# A minibinder against Peptostreptococcaceae epoxyqueuosine reductase

The binder covered a patch of helices and loops on epoxyqueuosine reductase from Peptostreptococcaceae, a surface rich in lysine and arginine with some acidic and nonpolar residues among them.

Target sequence: MREFIKNTIVEFIDKYCKENNLENIWEEPIVGFADANSKYISNLKNIVVDCHYLPSDYLKNPKIIVSYFLPFKREIGKSNDFKGPTSSKWSNAYKVTNKMAQEINKYMILKIEEKGYRGANPTDIDVFDYSILKSKWSQRHIAYAAGIGTFGINNMLISDVGSCGRYFSIVTDLDVKPDKPIKEERCKYKIDKTCGVCVKKCEVGALTYESFDRFKCSKNCKKNVEVFGVDVCGKCVVELPCSYRKPIK

Starting binder sequence: QNVSQDDYQFFMRVASKLYDDKGQLAFDLTPDEARRVKRIWEEDGSSFFNEFMYPDEVEQLKEYLEKVPN

All structures and outcomes described here were computed rather than measured, and remain unverified predictions.

Each round was compared with the parent, meaning the best design up to that point. The binder had 70 residues, so every residue numbered above 70 belongs to the target.

## Round 1: Met12 to Gln and Tyr54 to Glu

Changing Met12 to Gln and Tyr54 to Glu seemed to hurt predicted binding severely. Met12, in helix 1, had rested against the target's Val197, Lys200 and Lys201. Loop residue Tyr54 had lain against Arg245 and Lys249 and hydrogen-bonded to the Lys246 backbone. The variant could not be placed reliably, and neither change could be blamed alone.

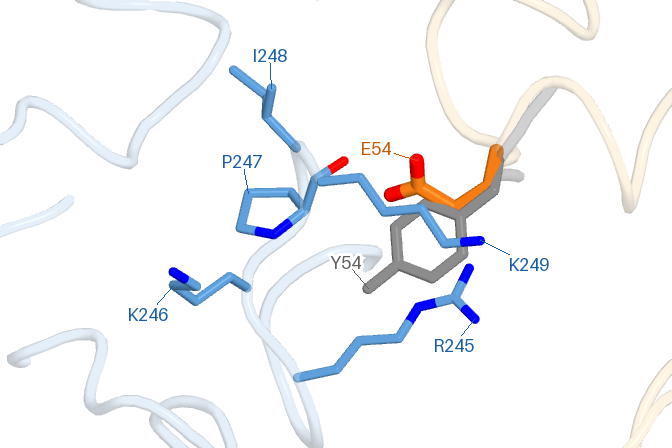
Tyr54 to Glu on the parent's pose, with the old side chain gray, the new one orange and target residues Arg245 through Lys249 blue. Each close-up shows one of several predicted models, with close polar atoms joined by dashes; only those that persist from model to model count as bonds in the text.

## Round 2: Tyr8 to Lys

With Tyr8 changed to Lys, recognition of the target was predicted to deteriorate sharply. The helix 1 tyrosine had leaned on the target's Lys200, and the variant's position was uncertain. Setting one positive charge beside another probably caused repulsion.

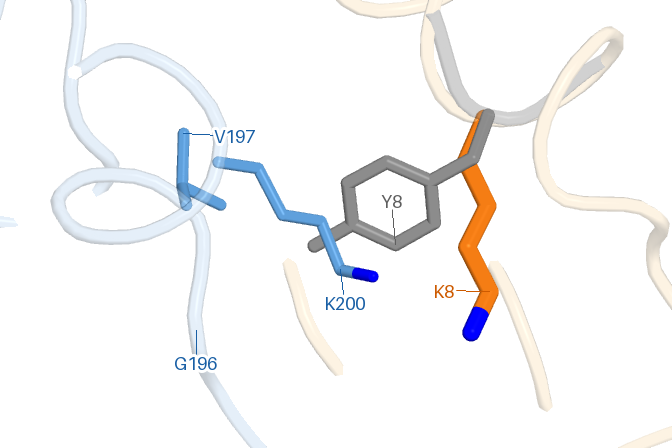
Tyr8 to Lys on the parent's pose, near target residues Gly196, Val197 and Lys200.

## Round 3: Asp56 to Glu

Against the parent, the Asp56 to Glu variant ranked far lower for predicted binding. Asp56, in helix 4, had formed a salt bridge with the target's Lys249, and no dependable complex emerged after the change. Glutamate keeps the charge but adds a methylene, suggesting that reach or local geometry mattered.

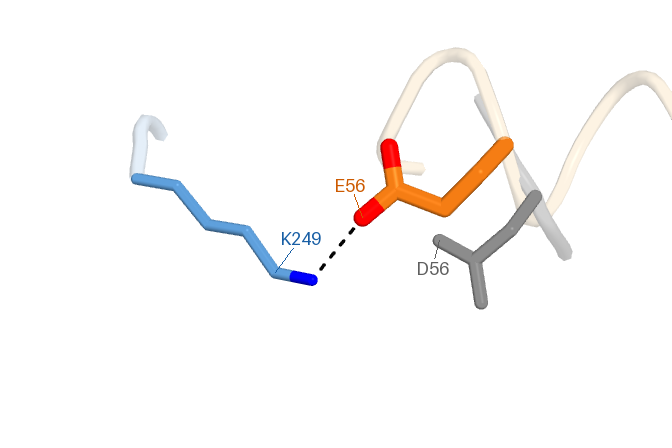
Asp56 to Glu beside the target's Lys249.

## Round 4: Met12 to Asn

Met12 to Asn appeared to do great harm to modelled binding. The binder's placement became unreliable, plausibly because a short polar amide could not replace methionine against the target's Val197 and the hydrocarbon stems of Lys200 and Lys201.

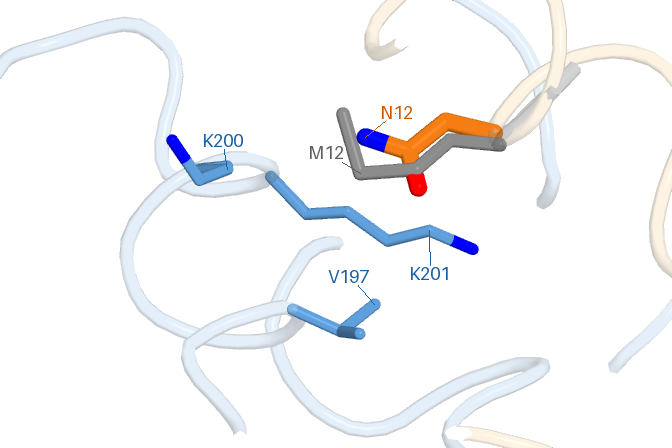
Met12 to Asn on the parent's pose, near target residues Val197, Lys200 and Lys201.

## Round 5: Phe52 to Trp

Once Phe52 became Trp, recognition was predicted to improve. In helix 3, phenylalanine had touched the target's Val197. Tryptophan kept that contact, reached Pro241 and made a backbone hydrogen bond to Arg245. Its larger ring probably covered the nonpolar patch more fully, and this variant became the parent.

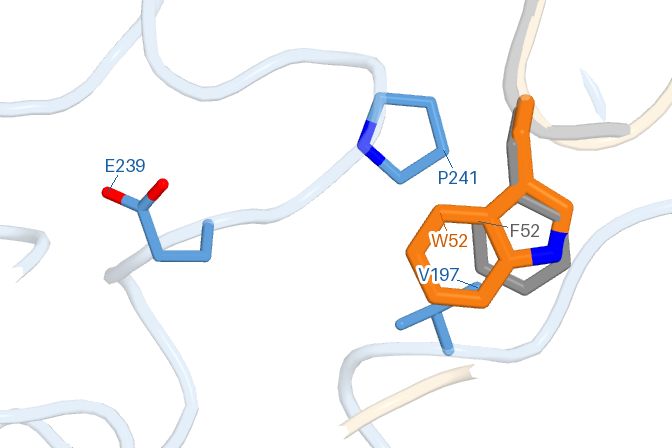
Phe52 to Trp among target residues Val197, Glu239 and Pro241.

## Round 6: Glu57 to Leu

Compared with the new parent, Glu57 to Leu ranked far lower for computed binding. The helix 4 glutamate had made a salt bridge with the target's Arg245. Leucine cannot pair with a charge, and the variant had no trustworthy bound arrangement.

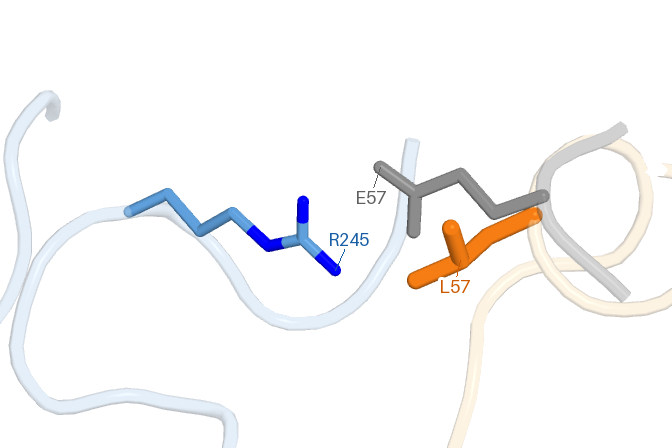
Glu57 to Leu on the parent's pose, beside the target's Arg245.

## Round 7: Glu57 to Gln

Glu57 to Gln seemed very damaging to predicted binding, again leaving the complex uncertain. Glutamine is polar and close to glutamate in size, so the negative charge facing the target's Arg245 was probably what both replacements lacked.

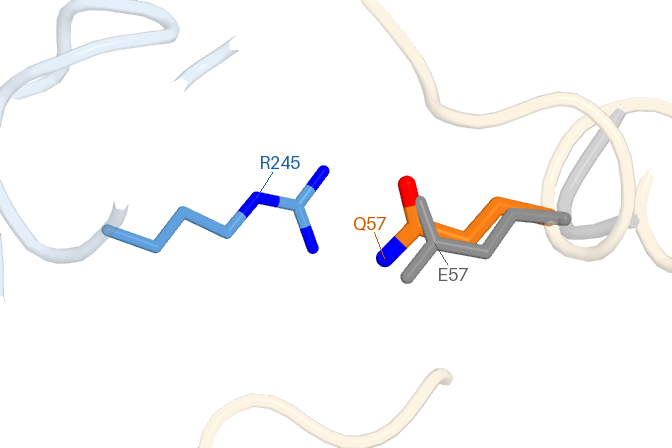
Glu57 to Gln on the parent's pose, beside the target's Arg245.

## Round 8: Glu51 to Val

With Glu51 changed to Val, recognition was expected to improve greatly. In the parent, this helix 3 glutamate touched the target's Cys195. Valine added Thr194 and a backbone hydrogen bond to Lys188. Glutamate had made those same contacts in the starting design, so they may not be the whole explanation; a compact nonpolar side chain perhaps suited this loop better. Val51 was carried forward.

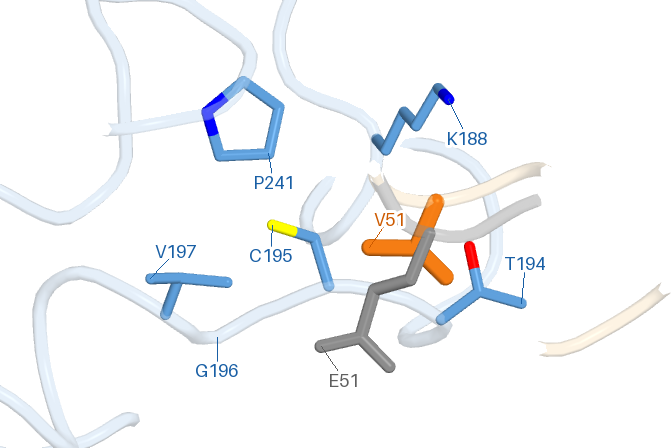
Glu51 to Val near target residues Lys188, Thr194 and Cys195.

## Round 9: Met12 to Lys

The Met12 to Lys variant fell far below the parent in predicted binding and could not be positioned with confidence. Where methionine had fitted against the target's Val197, Lys200 and Lys201, lysine likely brought a repulsive charge and poorer nonpolar packing.

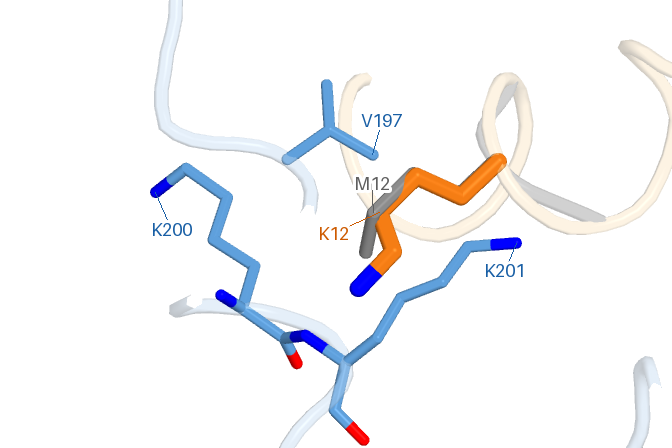
Met12 to Lys on the parent's pose, near target residues Val197, Lys200 and Lys201.

## Round 10: Lys22 to Gln

Lys22 to Gln seemed not to matter for modelled binding. Either side chain at this loop position only grazed the target's Arg74, consistent with a place at the rim of the interface. The parent kept Lys22.

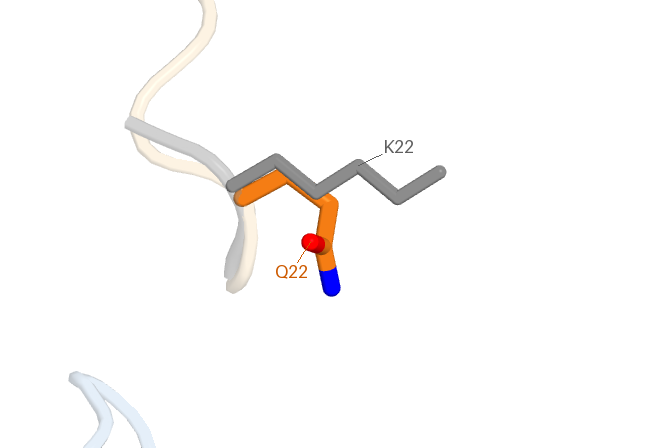
Lys22 to Gln, with no target residue near enough to draw.

## Round 11: Met12 to Arg and Tyr54 to Ala

When Met12 became Arg and Tyr54 became Ala, predicted recognition deteriorated steeply, with no credible docking. Met12 had covered the target's Val197, Lys200 and Lys201, while Tyr54 had lain along Arg245, Pro247, Ile248 and Lys249 and hydrogen-bonded to the Lys246 backbone. Earlier rounds suggested that losing methionine could suffice, leaving the tyrosine's share unknown.

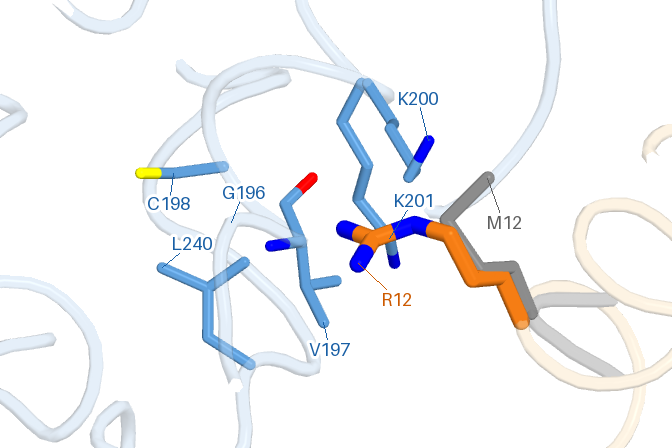
Met12 to Arg on the parent's pose, near target residues Val197, Lys200, Lys201 and Leu240.

## Round 12: Ala15 to Tyr

Set against the parent, Ala15 to Tyr ranked higher for predicted binding. The helix 1 alanine had made no lasting contact, whereas tyrosine reached the target's Glu239. The added packing apparently outweighed the loss of the backbone hydrogen bond from binder Trp52 to Arg245. Tyr15 joined the parent.

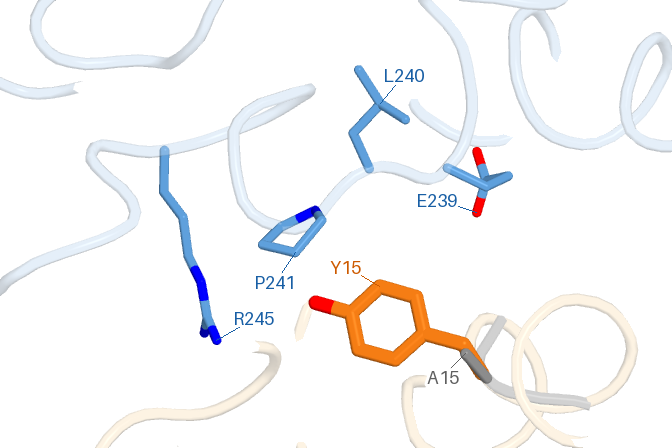
Ala15 to Tyr near target residues Glu239, Leu240, Pro241 and Arg245.

## Round 13: Trp52 to Lys

Trp52 to Lys appeared to weaken computed binding drastically, and the binder's location became doubtful. A flexible charged chain was presumably a poor substitute for the ring that had covered the target's Val197 and Pro241.

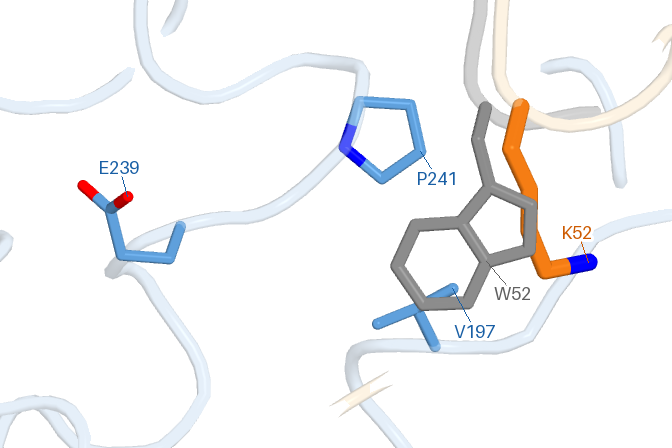
Trp52 to Lys among target residues Val197, Glu239 and Pro241.

## Round 14: Tyr8 to Glu

With Tyr8 changed to Glu, recognition was predicted to continue about unaltered. Glutamate preserved the packing against the target's Lys200 and added a salt bridge to it, while binder Ser16 gained a hydrogen bond to Asp81. These gains may have offset the missing ring. The parent retained Tyr8.

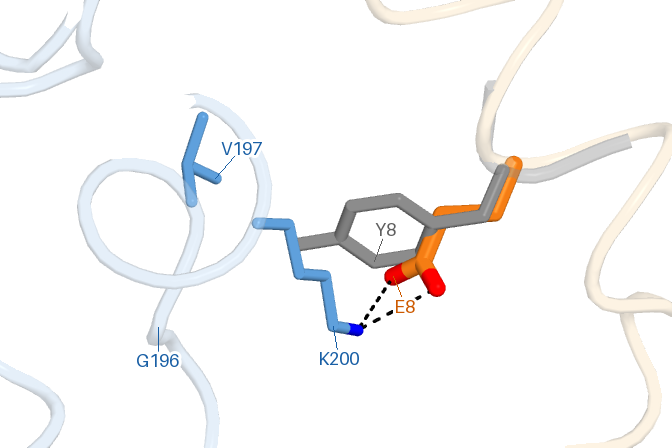
Tyr8 to Glu near target residues Gly196, Val197 and Lys200.

## Round 15: Lys22 to Glu

The Lys22 to Glu variant ranked below the parent for modelled binding. Lysine's glancing contact with the target's Arg74 disappeared, although binder Tyr19 settled against that arginine. These small shifts did not explain the decline.

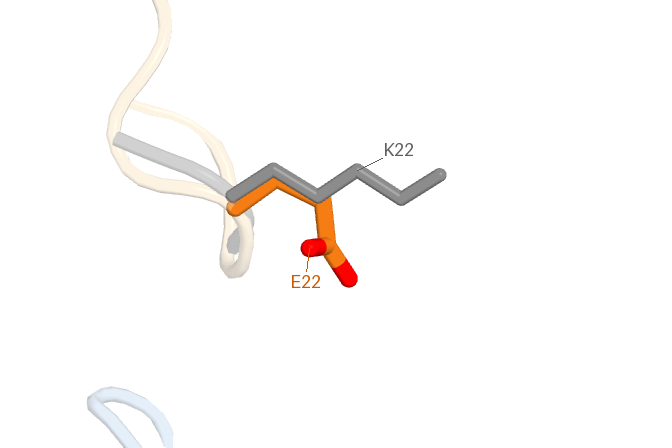
Lys22 to Glu, with no target residue within drawing distance.

## Round 16: Tyr8 to Gln and Tyr15 to Trp

Together, Tyr8 to Gln and Tyr15 to Trp seemed to hurt predicted binding. Position 8 traded packing against the target's Lys200 for a hydrogen bond, and position 15 extended its reach from Glu239 to include Leu240 and Pro241. Broader contact thus did not ensure a better design, though the responsible change was not isolated. Neither was kept.

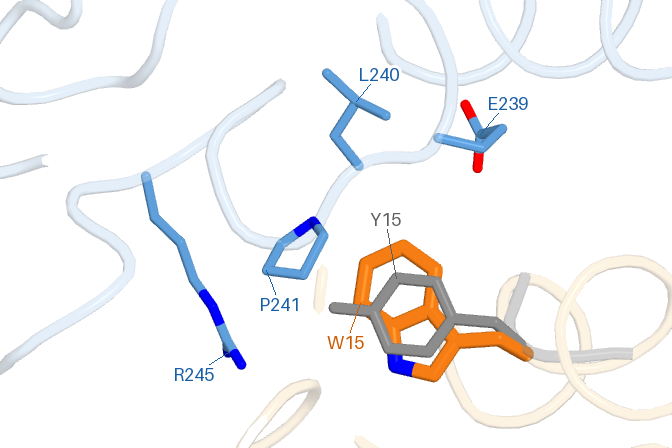
Tyr15 to Trp near target residues Glu239, Leu240, Pro241 and Arg245.

## Round 17: Gln9 to Phe and Tyr19 to Phe

With Gln9 and Tyr19 both changed to Phe, recognition was expected to improve. In helix 1, Phe9 lay against the target's Lys200, which glutamine had only brushed. In the loop, Phe19 stayed against Arg245 but lost tyrosine's hydrogen bond to it. Extra nonpolar contact may have helped, but neither change could be credited separately. Both were carried forward.

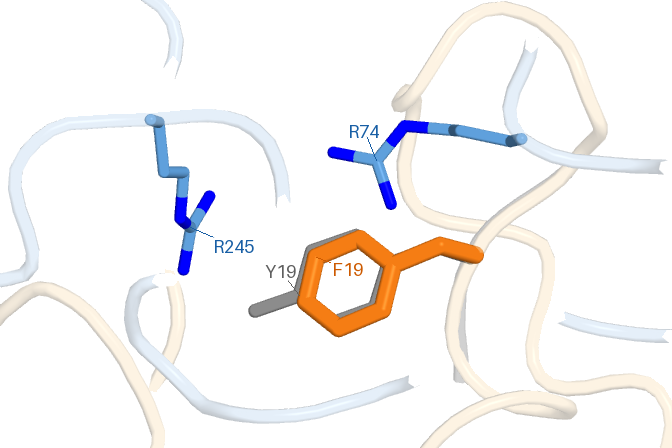
Tyr19 to Phe near target residues Arg74 and Arg245.

## Phe9, Tyr15, Phe19, Val51 and Trp52 together

The round 17 variant was the best overall and ranked far above the start for predicted binding, with a confidently modelled interface.

Final binder sequence: QNVSQDDYFFFMRVYSKLFDDKGQLAFDLTPDEARRVKRIWEEDGSSFFNVWMYPDEVEQLKEYLEKVPN

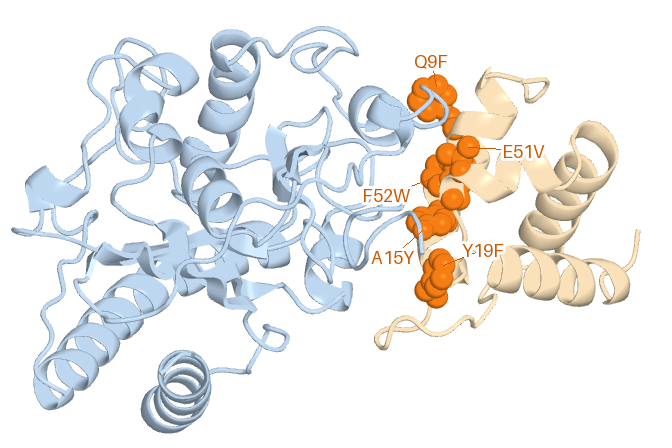
The whole final complex, with the target pale blue, the binder pale orange and side chains that differ from the start as orange spheres.

The predictions favored nonpolar binder side chains around the target's Val197: methionine at 12, tryptophan at 52, and valine at 51 against Thr194 and Cys195. They also favored tyrosine over alanine at 15, beside Glu239, and phenylalanines at 9 and 19 as a pair. Position 8 accepted tyrosine or glutamate opposite Lys200.

Along the target's basic C-terminal loop, they favored Asp56 facing Lys249 and Glu57 facing Arg245. Tyr54 covered much of that loop, although it was never changed alone. The choices predicted to cost the most were polar or positive replacements for Met12, lysine at 8 or 52, a longer acid at 56 and an uncharged residue at 57, with a smaller penalty for glutamate at 22.